The target is alkaline shock protein 23 from Paenibacillus, or possibly one domain of it: MNNQLQVNIGNILIAKEVIAKIIGIAIQETPGIAGVLAGKKSVSSKNFYKAVDIKLNQKEVEIGLRVIIMYGISLPEVSRLLQANVKKAVEEMTGLLVVNVSIDIAGLASKEDNI

The starting design is a 94-residue minibinder: SEAVARFAELALKHGPQSPETQREFAEALKQLPPERQERYRRFMREPGLAEDAVMLLLTNLVGLMGVTPEELDRMSPEEKEELARALRKRLREQ

Structure prediction before any mutation:
Amino acid sequence: MNNQLQVNIGNILIAKEVIAKIIGIAIQETPGIAGVLAGKKSVSSKNFYKAVDIKLNQKEVEIGLRVIIMYGISLPEVSRLLQANVKKAVEEMTGLLVVNVSIDIAGLASKEDNI
Amino acid sequence: SEAVARFAELALKHGPQSPETQREFAEALKQLPPERQERYRRFMREPGLAEDAVMLLLTNLVGLMGVTPEELDRMSPEEKEELARALRKRLREQ
């Protein structure tokens, strides 16, 4: 399959993988996120994009994330920050509407378990 | 912002991968708000994503006019020219 960079102006597509990579970077930039799970496995920060669940419907995007939060940090505040950062990054870079960012907190990590 | 409008015109006329469009992309990026510039810069640091950044900016700009990528794909050259003029007007009002 050709990637989106090989299409001319008449065949513009945004692949889910590109959206996932935008989200991965937004997660990396969010303070308090210790990790992201793909299924039951934590992935390295470089590979966060592989752990993002994306449902794309016309102009609307639904995003699902399973995260590990740093211990001793306000879970509601980090969750709201992560949701806001992900929504802002995707909408600003793609023009798509993010209608939902679902965050599943799968665990907590100590200070020594940084990603 | 004139460089952003010129980027959009070139991308709609010659395609996002044309040499003219690629050159103007760098200038257009400098005219975005600093936070948006940094977001694109971070994205482009990943191997193989610099070319996707050009497509993303075009997609974002035509999205301001309510145009989806699929709709853009079906537009005639004349419709794209009209879109480019409307987009330039929109960007001047910002």

The target site is mostly helical, with hydrophobic V18, I22, I25 and M93 flanked by charged K21, E29, K88 and E92. The binder meets it with helices 3, 4 and 5. All structures and outcomes here are computed predictions, not laboratory measurements. Each variant is built on and compared with the best design so far, called the reference.

What does R39→E/L56→Y do? On binder helix 3, R39 forms a salt bridge with target E92, while L56 on helix 4 rests against target V18, I22, M93 and T94.

Result: The variant ranks far worse, with no reliable placement on the target. Charge repulsion or crowding by tyrosine could be responsible, but their effects cannot be separated.

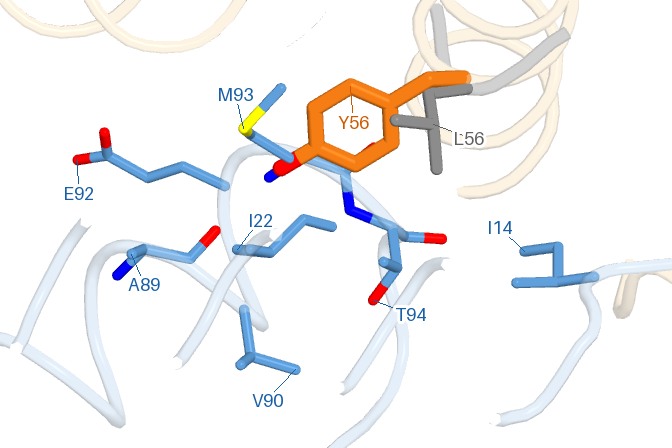
L56→Y overlaid on the earlier pose, with the old side chain gray, the new one orange, and target residues including I22, M93 and T94 blue. Throughout, dashed lines are the polar contacts of just the one model drawn; the description keeps to bonds found in a majority of the models.

How does D52→G fare? This helix 4 aspartate only grazes target V18.

Result: It comes out behind in the prediction, and its pose is uncertain. Glycine's flexibility may destabilize the helix.

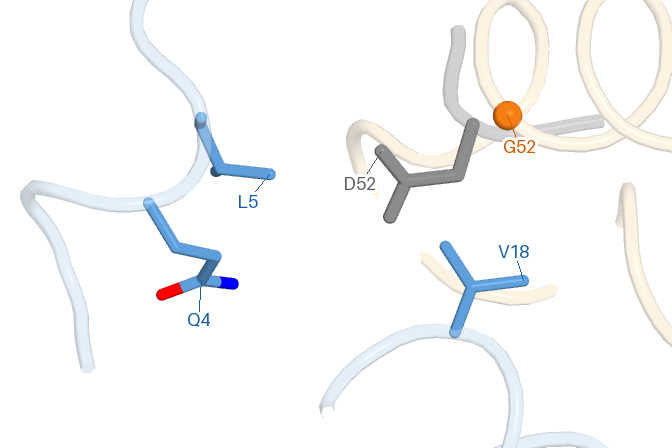
D52→G with target Q4, L5 and V18.

What about N60→E? The asparagine, also on helix 4, hydrogen-bonds to the backbone of target E92.

Result: The mutation is computed to be strongly unfavorable, leaving no dependable pose. Glutamate lacks the amide's hydrogen-bond donor, which probably matters here.

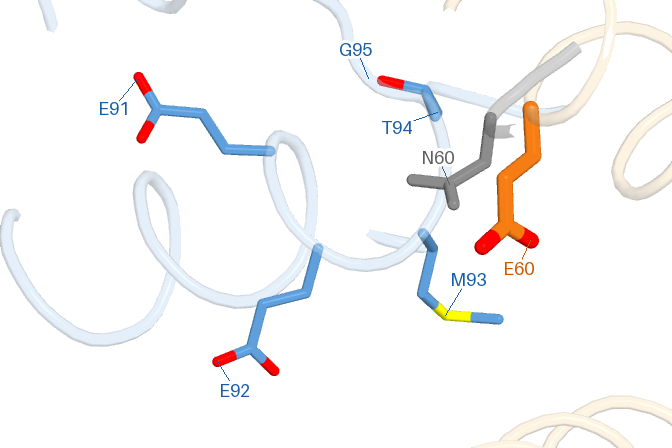
N60→E with target E91 through G95.

Does L12→I matter? This leucine sits on binder helix 1, with no consistent target contact.

Result: The ranking is about the same. Isoleucine makes no lasting contact either, and L12 stays.

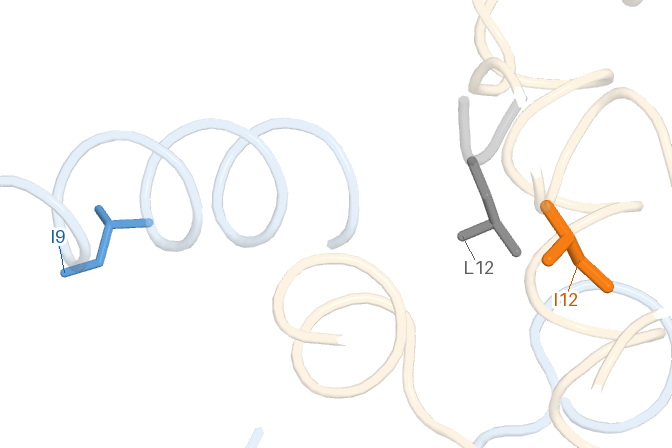
L12→I with target I9.

What happens with R39→Y? Besides pairing with target E92, the arginine lies against target A89 and M93, near the like charge of K88.

Result: Tyrosine is inferior by the score, and no trustworthy pose emerges. Losing the salt bridge plausibly outweighs any relief from repulsion.

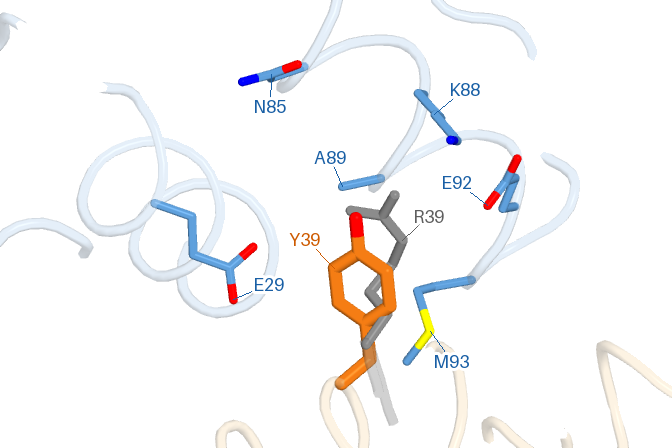
R39→Y with target K88, A89, E92 and M93.

And E35→A? This helix 3 glutamate forms a salt bridge with target K88.

Result: The variant comes out about level and is not kept. The bridge disappears, but the pose shifts and binder R39 no longer sits near target K88, perhaps offsetting the loss.

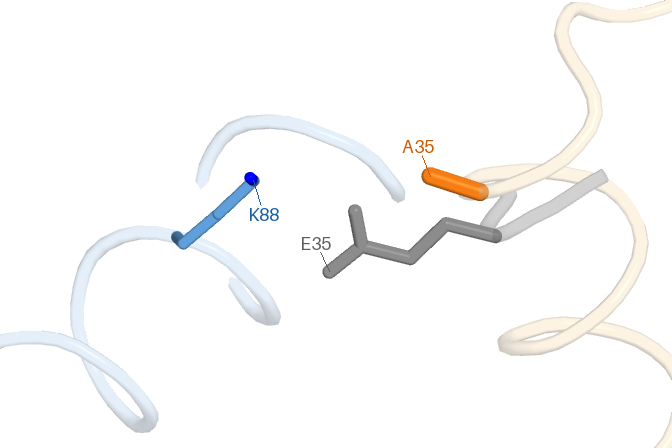
E35→A with target K88.

What does L49→F change? The leucine, on binder helix 4, touches target K21.

Result: Phenylalanine comes out ahead in the prediction and joins the reference. It reaches target I25 and Y49 as well as K21, which also gains a salt bridge with binder D52. The broader ring likely covers more hydrophobic surface.

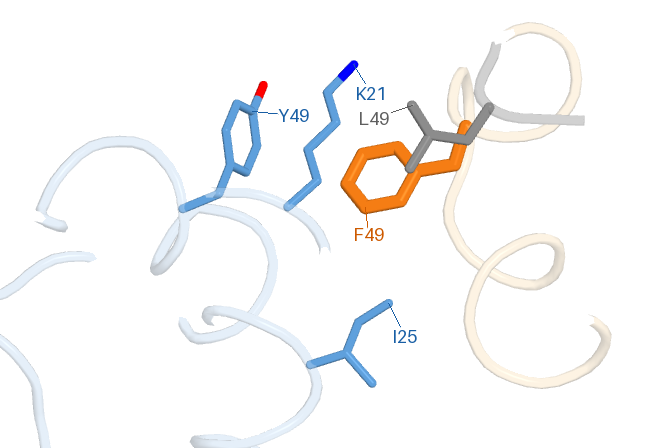
L49→F with target K21, I25 and Y49.

How does T59→I/G63→M fare? Further along helix 4, the threonine just brushes target I9, and the glycine has no regular partner.

Result: The pair ranks far better and becomes the reference. Binder I59 meets target A15, while M63 lies against target K59, G95 and L96. Added nonpolar contact and a steadier helix may both contribute, though neither mutation can be credited alone.

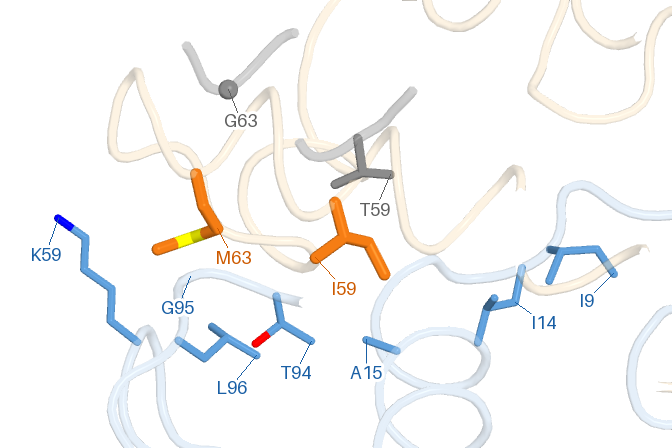
T59→I/G63→M with target I9, A15, K59, G95 and L96.

What about R39→M? The arginine still pairs with target E92 and touches target A89 and M93.

Result: This mutation is computed to be unfavorable. Methionine contacts target E92 and M93 but cannot form the salt bridge, and binder R42 loses a hydrogen bond to target Q28. As with the earlier replacements, the missing positive charge is a likely cause.

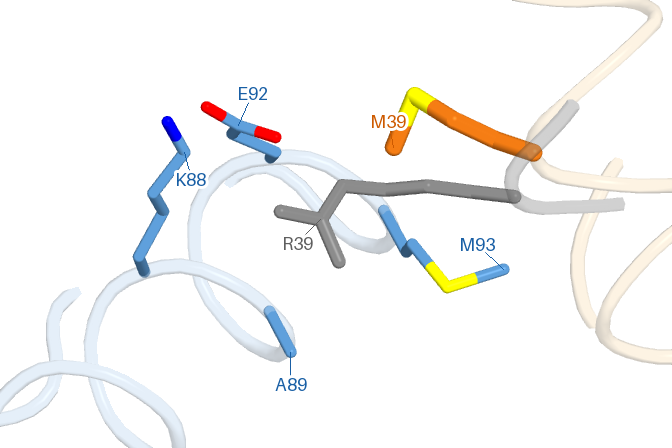
R39→M with target K88, A89, E92 and M93.

How does N60→D compare? In the reference, the asparagine hydrogen-bonds to the target backbone at E92 and M93 and touches M93 and T94.

Result: It ranks worse. Aspartate keeps only a packing contact with target M93. Although similar in size to asparagine, it cannot donate to backbone carbonyls, which probably explains the drop.

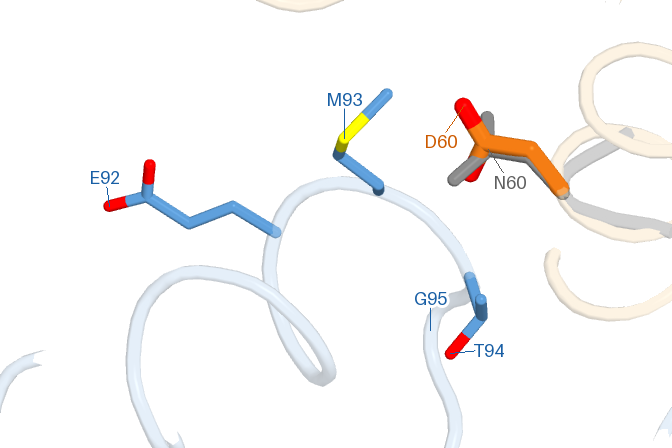
N60→D with target E92 through G95.

What does E46→R do? This glutamate, in the loop between binder helices 3 and 4, leans on target I25.

Result: The variant falls far behind in the prediction. Arginine keeps that contact and adds a hydrogen bond to target Q28, but binder Y40 and R42 lose contact with target M93 and I25, respectively. Those losses may contribute, though they do not clearly explain so large a drop.

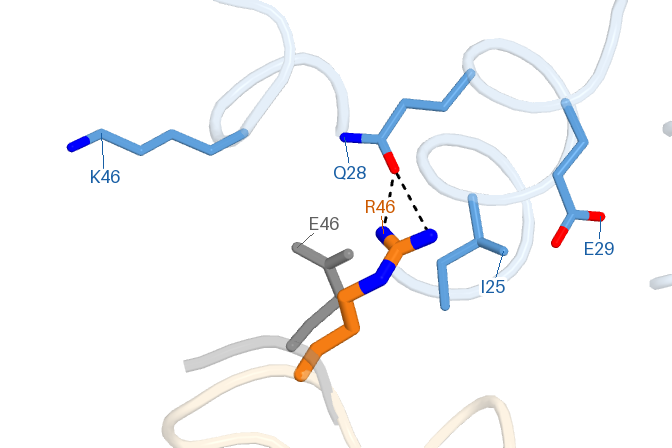
E46→R with target I25, Q28, E29 and K46.

What follows from E35→Q/N60→T? Binder E35 now sits near the like-charged target E92, while N60 bonds to the target backbone at E92 and M93.

Result: The pair is markedly inferior by the score. The pose shifts, Q35 has no stable contact, and T60 retains only the bond to target M93. The earlier variants point toward position 60 as the cause, but this one does not isolate it.

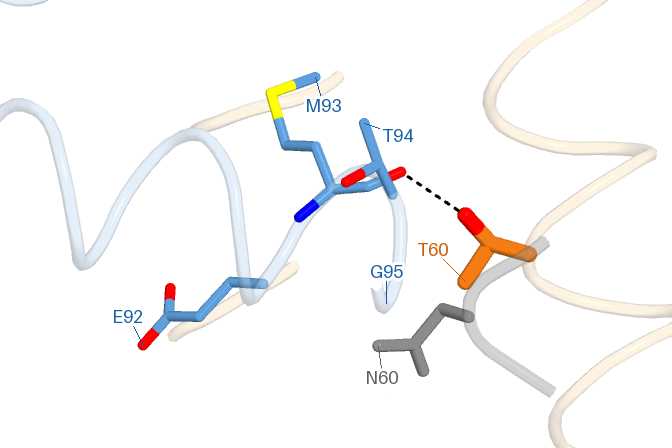
N60→T with target E92 through G95.

And F49→M? The binder's ring spans target K21, I25 and Y49.

Result: Methionine ranks much worse. Like the original leucine, it reaches only target K21, suggesting that this patch favors a broad aromatic side chain.

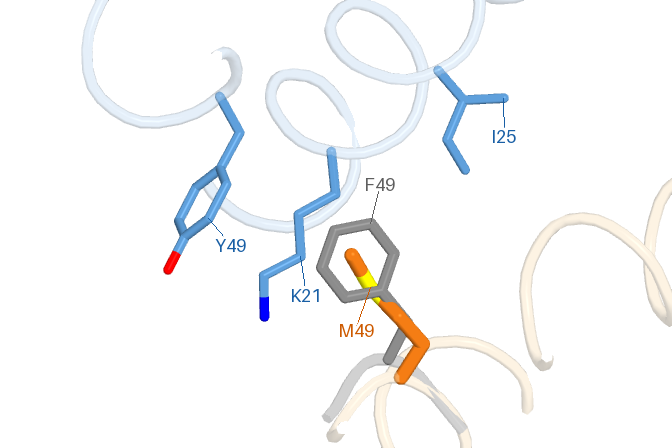
F49→M with target K21, I25 and Y49.

How does M63→V fare? The methionine rests on target K59, G95 and L96.

Result: The two are roughly tied by the score, and M63 stays. Valine still touches target G95 and L96, so the longer reach to K59 appears dispensable.

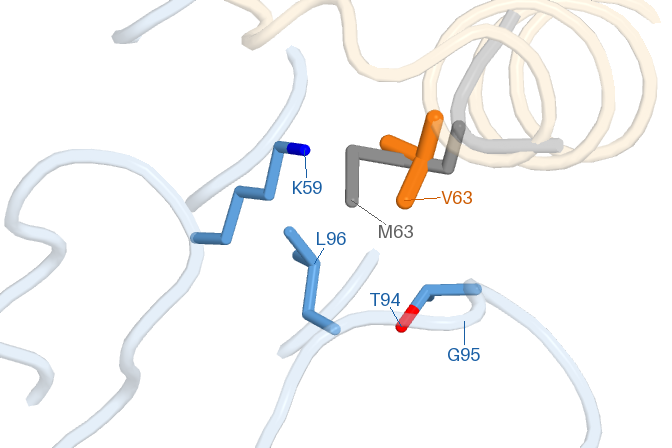
M63→V with target K59, T94, G95 and L96.

Does R36→Y make a difference? This helix 3 arginine makes only glancing contact with target E92.

Result: It is computed to be highly unfavorable. Tyrosine finds no steady partner, and neighboring contacts rearrange, with binder Y40 and R42 losing some while R39 and F43 gain others. These mixed changes offer no clear explanation.

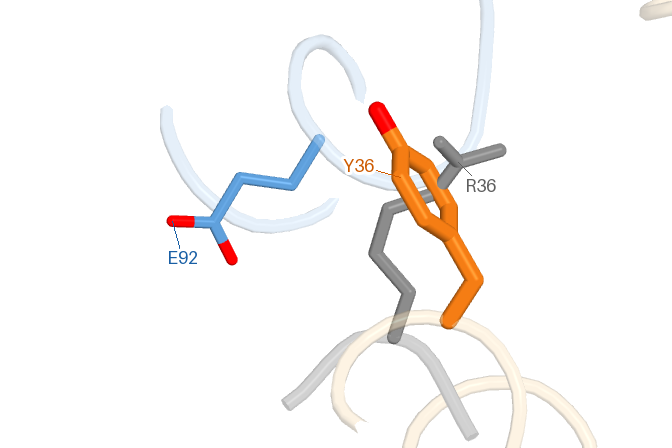
R36→Y with target E92.

What happens with L56→A? The leucine sits against target V18, I22, M93 and T94.

Result: Alanine is superior by the score and enters the reference. It only skims target V18, M93 and T94, but binder F43 regains contact with target M93, and binder Y40 hydrogen-bonds to that residue's backbone as N60 stops doing so. A smaller side chain may let helix 3 settle closer, consistent with possible crowding by tyrosine earlier.

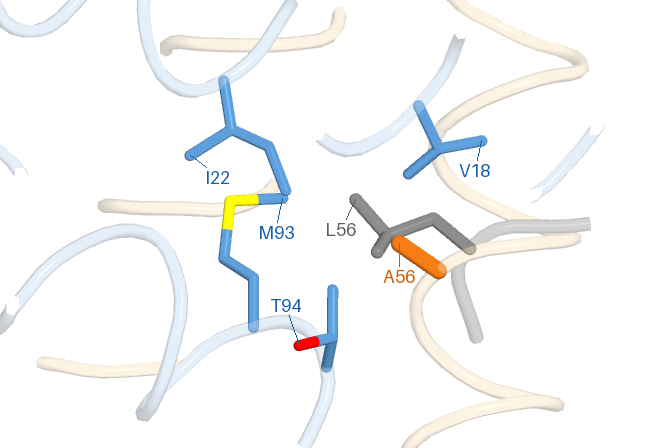
L56→A with target V18, I22, M93 and T94.

What does F43→A do? This helix 3 ring contacts target K21, I22, I25 and M93.

Result: The variant ranks far worse. The binder adopts a different pose, with A43 against target L108, suggesting that the ring anchors it on the hydrophobic patch.

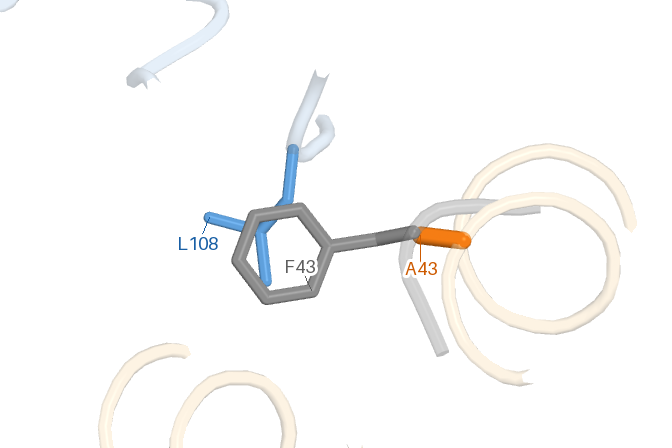
F43→A with target L108, the old binder overlaid on the new pose.

The best design carries L49→F/L56→A/T59→I/G63→M, ranks far better than the start, and has a confidently predicted interface: SEAVARFAELALKHGPQSPETQREFAEALKQLPPERQERYRRFMREPGFAEDAVMALLINLVMLMGVTPEELDRMSPEEKEELARALRKRLREQ

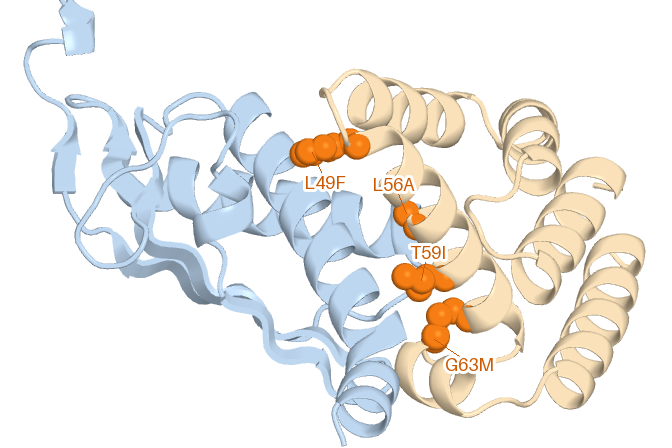
The final complex, with the target pale blue, the binder pale orange, and side chains that differ from the start as orange spheres.

Against this target, the predictions favor aromatic rings at binder positions 43 and 49, covering the surface around target K21 and I25, with a small alanine at position 56. They also favor nonpolar residues at binder positions 59 and 63, introduced together, facing target A15, G95 and L96. Methionine and valine serve about equally at 63. The preferred polar contacts are binder R39, pairing with target E92, and the amide of binder N60, bonding to the target backbone.

Changes to avoid in the binder are shrinking either ring, removing the positive charge at 39, and placing an acid at 60. Glycine at 52, tyrosine at 36 and arginine at 46 are also disfavored, so a residue that touches the target lightly is not necessarily free to change.